A minibinder for a Microbulbifer 4'-phosphopantetheinyl transferase family protein

Target sequence: MTTRTWLLKLDDIRPDDRRAAAFAGLLAPDEHKRLTGLGSSEARHRFLLSRVLLRRVLGQVTGRPPQSLRFIVMPSGKPILADEPSLQFSLSHSGDWIALAVSEQGPVGIDIEQPRPRRNVMRIAHRYFHPDECALLEAPPAADTERQFYRLWTLKEAFFKARGTGISEGMGRINFATFDRDHQALIDPELEGDMPWQFYCVENPERHNRDFYLAVAGQDPELEQLHLVRGLPGE

Starting binder: MKTKEDLAAQGEITVEELLDANGFEFYRITITDEDDEIVAVYFVLADADVDEDGRPLDPLTSLLLGSSFSYLD

The predicted pose of the binder on its target:
Amino acid sequence: MTTRTWLLKLDDIRPDDRRAAAFAGLLAPDEHKRLTGLGSSEARHRFLLSRVLLRRVLGQVTGRPPQSLRFIVMPSGKPILADEPSLQFSLSHSGDWIALAVSEQGPVGIDIEQPRPRRNVMRIAHRYFHPDECALLEAPPAADTERQFYRLWTLKEAFFKARGTGISEGMGRINFATFDRDHQALIDPELEGDMPWQFYCVENPERHNRDFYLAVAGQDPELEQLHLVRGLPGE
Amino acid sequence: MKTKEDLAAQGEITVEELLDANGFEFYRITITDEDDEIVAVYFVLADADVDEDGRPLDPLTSLLLGSSFSYLD
């Protein structure tokens, strides 16, 4: 069993009218309704590609037709497949990027972030992060503060997405202050559970600039090896 | 680009102010369709985003300005 990850850049797929209609053909009636309710072409493009990615990937993993997949949204907002409820998946988007993780063994969460101008990262960290993480962010050089914040942020988001509870459990109850050294976290025992957690992150896998930050969290022992697939399946 | 109109077009919006396990405020924003089925849930940190005067933004504006915690978009 493996955890697999897909990464799609929105601008790499610019469908003409025929391709866009074929993509829309994969959607369920409720997804069509959501698509037509979006006012901007960029919002519609992102929604369409994210659902096509999700449905084609889950169709390949389950061996089911993509258009036949039924989703149930749990009260937390976490989606499950009605006919394969043990299959875990997590979707994230930021800016020009969509990321998807799928696990056949244990929970999985993925987060992708493009940094926003004017975000006050220390305001967030002082309130919601572990004190050790705040100390890390405050340490010289100040030029590292934003990079370290987004690494910590994406790791935390991936963890709590995998937990399926959102941020209600407290973002400071998982401490990534030593992650650069050991790729581990100190986790509140109430959150850790019976299975070890595994984490993976990259800062743009093609180069070292900061186009995005990506993190994956899960309890699949094989997660330690990132299986990254680029592009949209079937294209 | 999301707008408040884009959010409202998805369904009925409910905003709840909650405390996390450490006592810090956050918002849960739930969108339901006409059959009361959940379409989306977003989590927004309180006080994470501020206006030009340093006042916290309302949670829907915060949602639209930045990545919130969300499972499906």

All structures and binding changes here are computed predictions, not laboratory measurements.

The first design mutates the binder's loop residues Ile38 to Ser, Tyr71 to Phe and Leu72 to Ala, plus Leu65 to Ile in helix 2. On the target, Ile38 touches Val73 and Pro75, Leu65's backbone bonds to Arg116, Leu72 touches Pro79, and Tyr71 lies between Ser76 and Lys161, hydrogen-bonding to Thr165's backbone. Compared with the starting binder, the predicted outcome is a large loss. No reliable pose emerges; shrinking the hydrophobic side chains at 38 and 72 may be responsible. The starting binder remains the current lead.

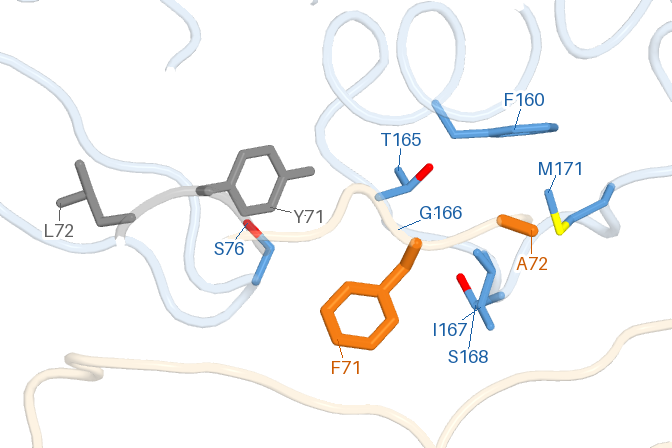
Tyr71 to Phe and Leu72 to Ala overlaid on the earlier pose near target Phe160, Thr165 and Ile167, with old side chains gray, new ones orange and target residues blue. Dashes in these pictures mark polar contacts in a single prediction; only those that persist from model to model count as bonds in the text.

The second design changes loop residues Val50 to Ile and Ser67 to Thr, which graze target Arg123 and Arg119 respectively. In silico, this should leave affinity about the same. Thr67 hydrogen-bonds to Arg119 and Ile50 stays peripheral, probably too little change to matter. Neither is kept.

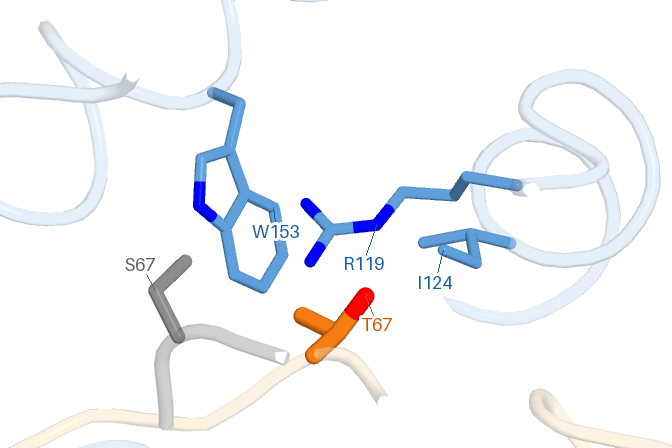
Ser67 to Thr near target Arg119, with the old binder overlaid on the new pose.

Next come Phe43 to Lys in strand 3 and Ser70 to Ala in a loop. Phe43 rests on target Gly166 and Ile167, and Ser70's backbone bonds to Lys161. The pair is predicted to underperform the current lead and is dropped. Ala70 preserves its bond and Lys43 reaches target Thr165's backbone, but binder Ile38 loses Pro75. Added positive charge may suit this basic surface poorly.

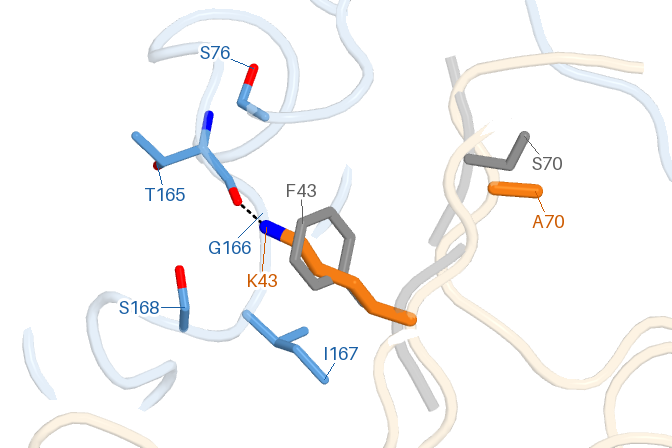
Phe43 to Lys and Ser70 to Ala beside target Thr165, Gly166 and Ile167.

The fourth design takes Asp20 to Thr in strand 1 and Val39 to Phe in strand 3. Asp20 contacts target Ser168 and Gly170, and Val39 contacts Arg34. This is a large loss for predicted binding, so the lead stands. The complex cannot be placed reliably, though crowding by the ring at 39 is one possible cause.

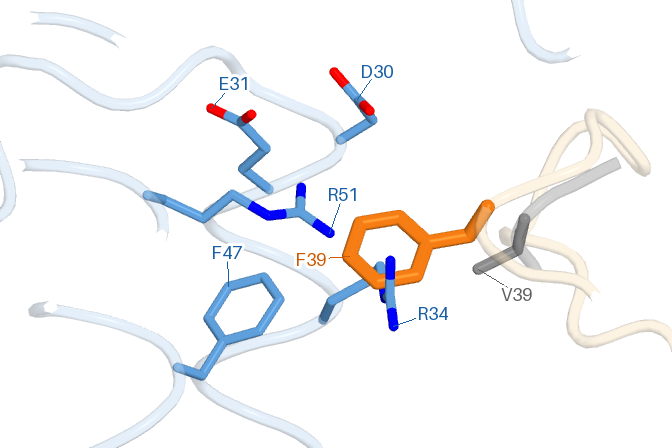
Val39 to Phe overlaid on the earlier pose near target Arg34, Phe47 and Arg51.

Ala9 to Tyr in helix 1 is paired with Val41 to Thr in strand 3. Ala9 touches target Gly37, while Val41 covers Ser76 and Gly77. Relative to the current lead, the computed outcome is a loss, and both are discarded. Tyr9 finds no new partner, Thr41 loses Ser76, and binder Ile38 loses Pro75, suggesting a looser hold on that target loop.

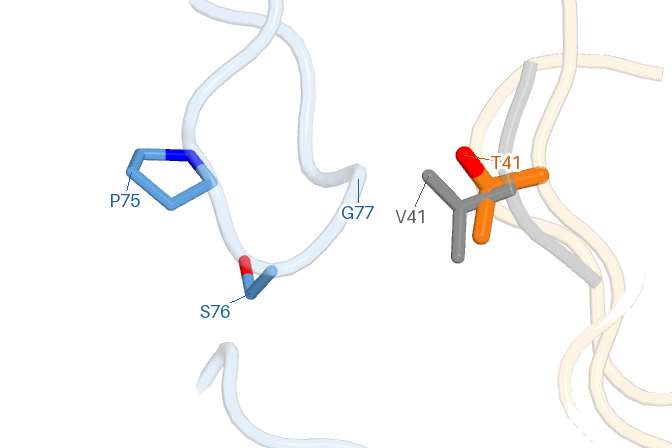
Val41 to Thr beside target Pro75, Ser76 and Gly77.

The sixth design mutates Phe24 to Asn in strand 2 and Ala48 to Pro in a loop. Phe24 lies against target Arg127 and Tyr128, and Ala48 against Ile124. By the model, affinity should hardly move, and the lead stays. Asn24 hydrogen-bonds to Arg127's backbone and still touches Tyr128, which may compensate for the missing ring. Pro48 retains Ile124.

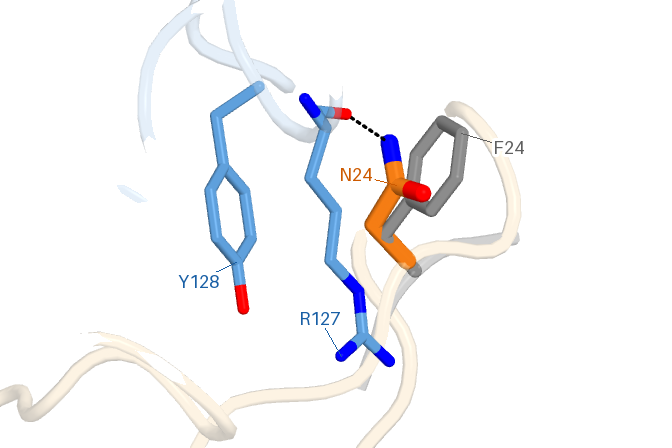
Phe24 to Asn beside target Arg127 and Tyr128.

The next design combines loop mutations Asp47 to His and Ser67 to Thr. Asp47 forms a salt bridge with target Arg127 and a backbone bond to Arg123, while Ser67 skims Arg119. The combination matches the current lead in prediction and is set aside. His47 rests against Arg127 and Thr67 against Arg119, so the salt bridge appears dispensable.

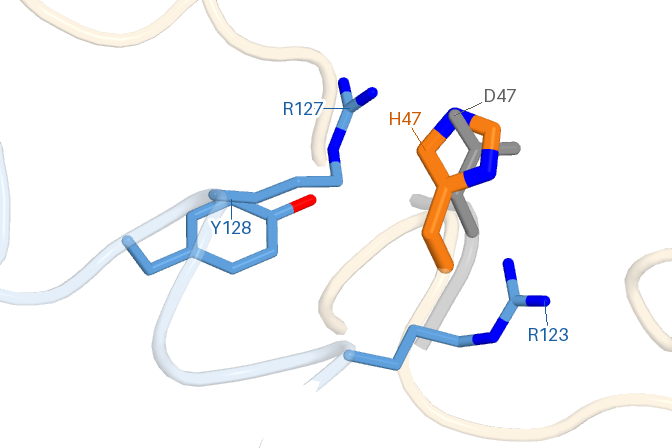
Asp47 to His among target Arg123, Arg127 and Tyr128.

The eighth design changes that same Asp47 to Val, along with Leu72 to Phe, at the loop position touching target Pro79. This is a gain for predicted binding and becomes the current lead. Val47 keeps the backbone bond and nestles against Arg123, Arg127 and Tyr128, while Phe72 only brushes Pro79 and Leu91. Nonpolar contact with the arginine stems may help, but neither mutation is tested alone.

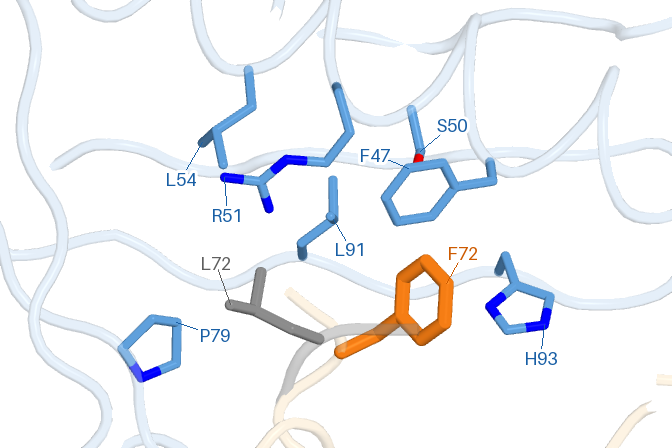
Leu72 to Phe near target Leu54, Pro79 and Leu91.

Asp20 to His and Ile38 to Tyr follow, replacing a strand residue on target Ser168 and Gly170 and a loop residue on Val73 and Pro75. Against the current lead, the modelled result is a large loss, and both are dropped. No dependable pose forms. Each position has now changed twice in designs that lose the pose, hinting at a need for a close fit.

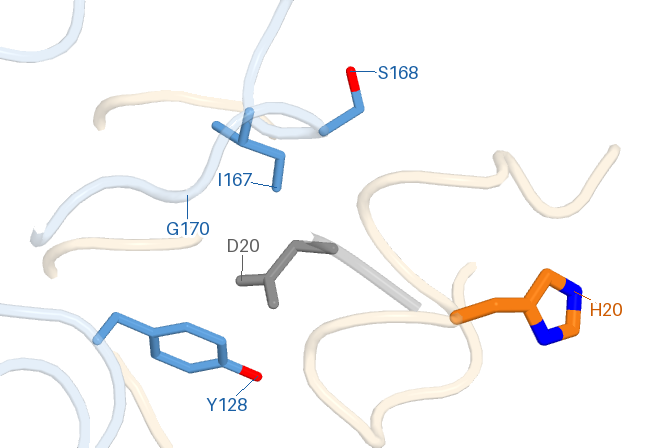
Asp20 to His overlaid on the earlier pose near target Ser168 and Gly170.

The tenth design joins Asn22 to Glu with Phe24 to Asn. Loop residue Asn22 grazes target Gly170, Gly172 and Arg173, and Phe24 touches Arg127 and Tyr128. In silico, this should raise affinity, and it becomes the current lead. Glu22 settles onto the residues Asn22 grazed and hydrogen-bonds to Gly172's backbone, while Asn24 bonds as before. Since Asn24 earlier appeared in a neutral design, the longer, acidic Glu22 beside Arg173 is the likelier contributor.

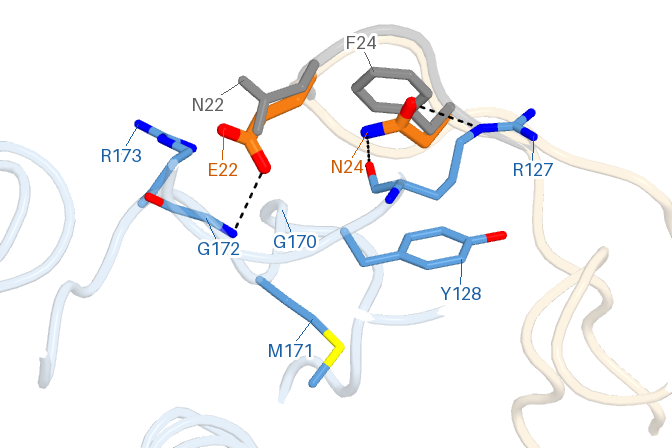
Asn22 to Glu and Phe24 to Asn near target Arg127, Tyr128, Gly172 and Arg173.

The next design makes Glu34 to Arg and Phe72 to Ile in loops, and Val39 to Ile and Leu45 to Gly in strand 3. On the target, Glu34 pairs with Lys33, Val39 touches Arg34, Leu45 contacts Tyr128, Trp153, Ile167 and Met171, and Phe72 now reaches Arg51, Leu54, Phe71 and Pro79. The set is predicted to fall far below the current lead and is discarded. Ile39 holds its contact, but the salt bridge disappears, Gly45 barely reaches Tyr128, and Ile72 keeps only Pro79. Emptied hydrophobic sites probably account for much of the loss.

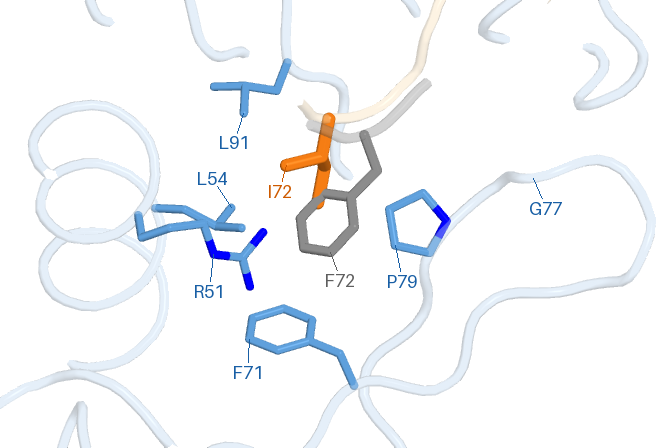
Phe72 to Ile near target Arg51, Leu54, Phe71 and Pro79.

The twelfth design mutates Ala9 to Glu, Val39 to Leu, Phe43 to Glu and Ser67 to Asp. On the target, Ala9 skims Gly37, Val39 touches Arg34, Phe43 covers Gly166 and Ile167, and Ser67 now hydrogen-bonds to Arg116 and Arg119. The set is a loss for modelled binding, so the lead holds. Asp67 forms salt bridges with those arginines and Glu43 bonds to Ile167's backbone. However, binder Gln10 loses its bond to target Arg34's backbone, and binder Val47 and Val50 lose packing on Arg123, which may outweigh those additions.

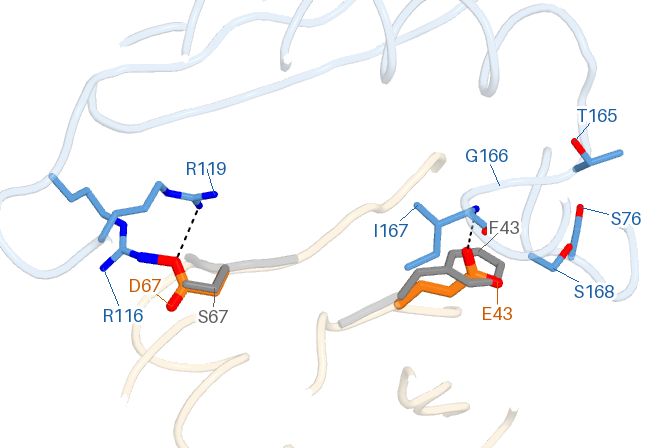
Phe43 to Glu and Ser67 to Asp near target Ile167, Arg116 and Arg119.

Loop mutations Phe69 to Val and Tyr71 to Phe come next. Phe69 touches target Glu157, Lys161 and Gly166, and Tyr71 hydrogen-bonds to the backbone from Gly164 to Gly166. Compared with the current lead, the predicted outcome is a wash, and neither is adopted. Val69 keeps only Glu157, while Phe71 fills the same site without hydrogen bonds, suggesting that the ring matters more than the hydroxyl.

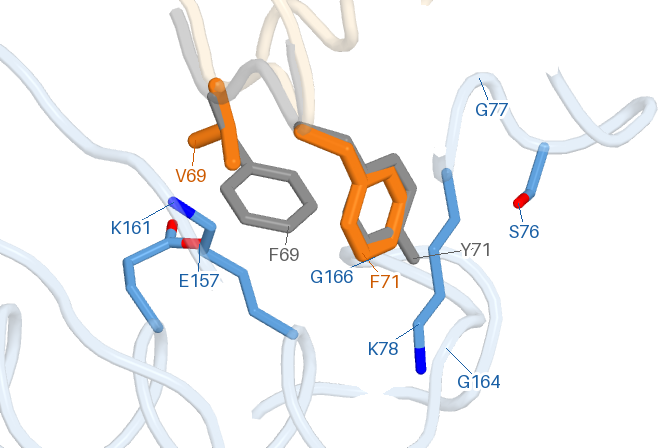
Phe69 to Val and Tyr71 to Phe among target Ser76, Glu157, Lys161 and Gly164.

The fourteenth design takes Glu22 to Trp and Phe43 to Asn. Glu22 bonds to target Gly172's backbone, and Phe43 lies on Gly166 and Ile167. By the model, affinity should drop sharply, and the lead is retained. Trp22 loses that bond and the Gly170 contact, and Asn43 touches only Ile167. Both changes plausibly weaken the grip on this loop.

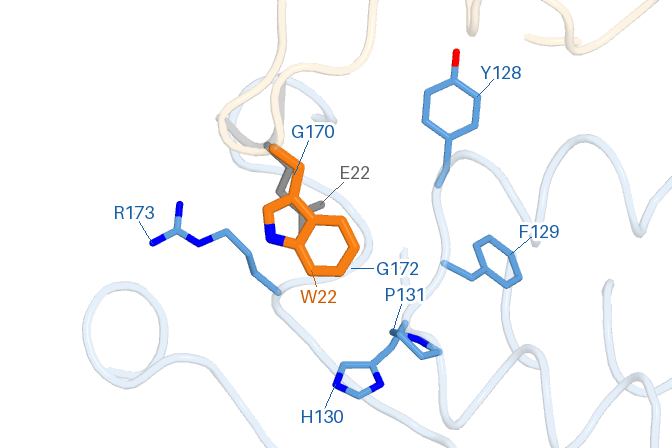
Glu22 to Trp near target Gly170, Gly172 and Arg173.

Another design combines Phe43 to Glu with loop mutations Ala48 to Gly, Asp49 to Glu and Tyr71 to Phe. On the target, Phe43 covers Gly166 and Ile167, Ala48 grazes Arg123 and Ile124, Asp49 pairs with Arg116, and Tyr71 bonds to the Gly164 loop. The set is predicted to outperform the current lead and replaces it. Gly48 makes a backbone bond with Asn120, Glu49 bridges Arg116 and Arg119, Glu43 bonds to Ile167's backbone, and Phe71 keeps its site. Glu43 and Phe71 have appeared without a gain before, so the flexible glycine and longer acid are plausible, though unisolated, causes.

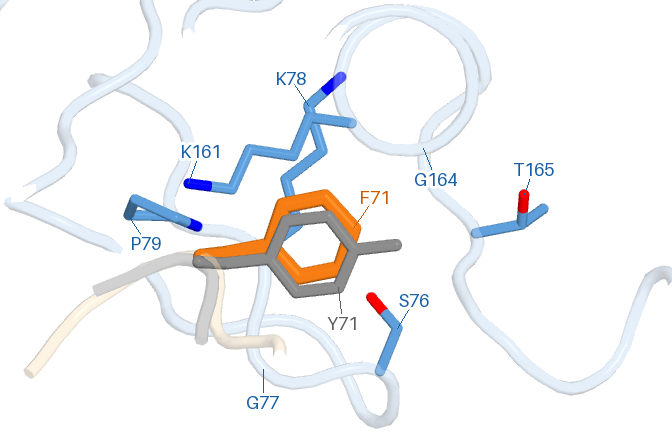
Tyr71 to Phe among target Ser76, Gly77, Lys161 and Thr165.

This design is the best overall, with a confidently modelled interface and much better predicted binding than the start. It carries Glu22, Asn24, Glu43, Val47, Gly48, Glu49, Phe71 and Phe72.

Final binder: MKTKEDLAAQGEITVEELLDAEGNEFYRITITDEDDEIVAVYEVLAVGEVDEDGRPLDPLTSLLLGSSFSFFD

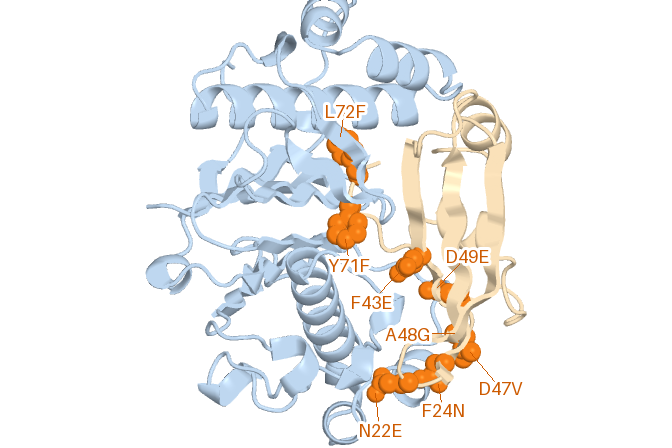
The final complex, with the target pale blue, the binder pale orange and mutated side chains as orange spheres.

The predictions favor hydrophobic anchors on the binder: Leu45 against target Tyr128, Trp153 and Ile167, an aromatic ring at 71 between Ser76 and Lys161, Phe72 near Leu54 and Pro79, and Val47 along Arg123 and Arg127. Around these, they favor glutamates at 22, 34 and 49, facing target Arg173, Lys33 and the Arg116 and Arg119 pair, with glycine at 48. Positions 24 and 43 tolerate polar side chains that bond to the target's backbone.

They disfavor shrinking the anchors at 45 and 72, tryptophan at 22, and positive charge at 34 or 43. Asp20, Ile38, Val39 and Val41 are best left alone, since every design altering them is predicted to bind worse. Because mutations were always made in groups, these preferences remain inferences.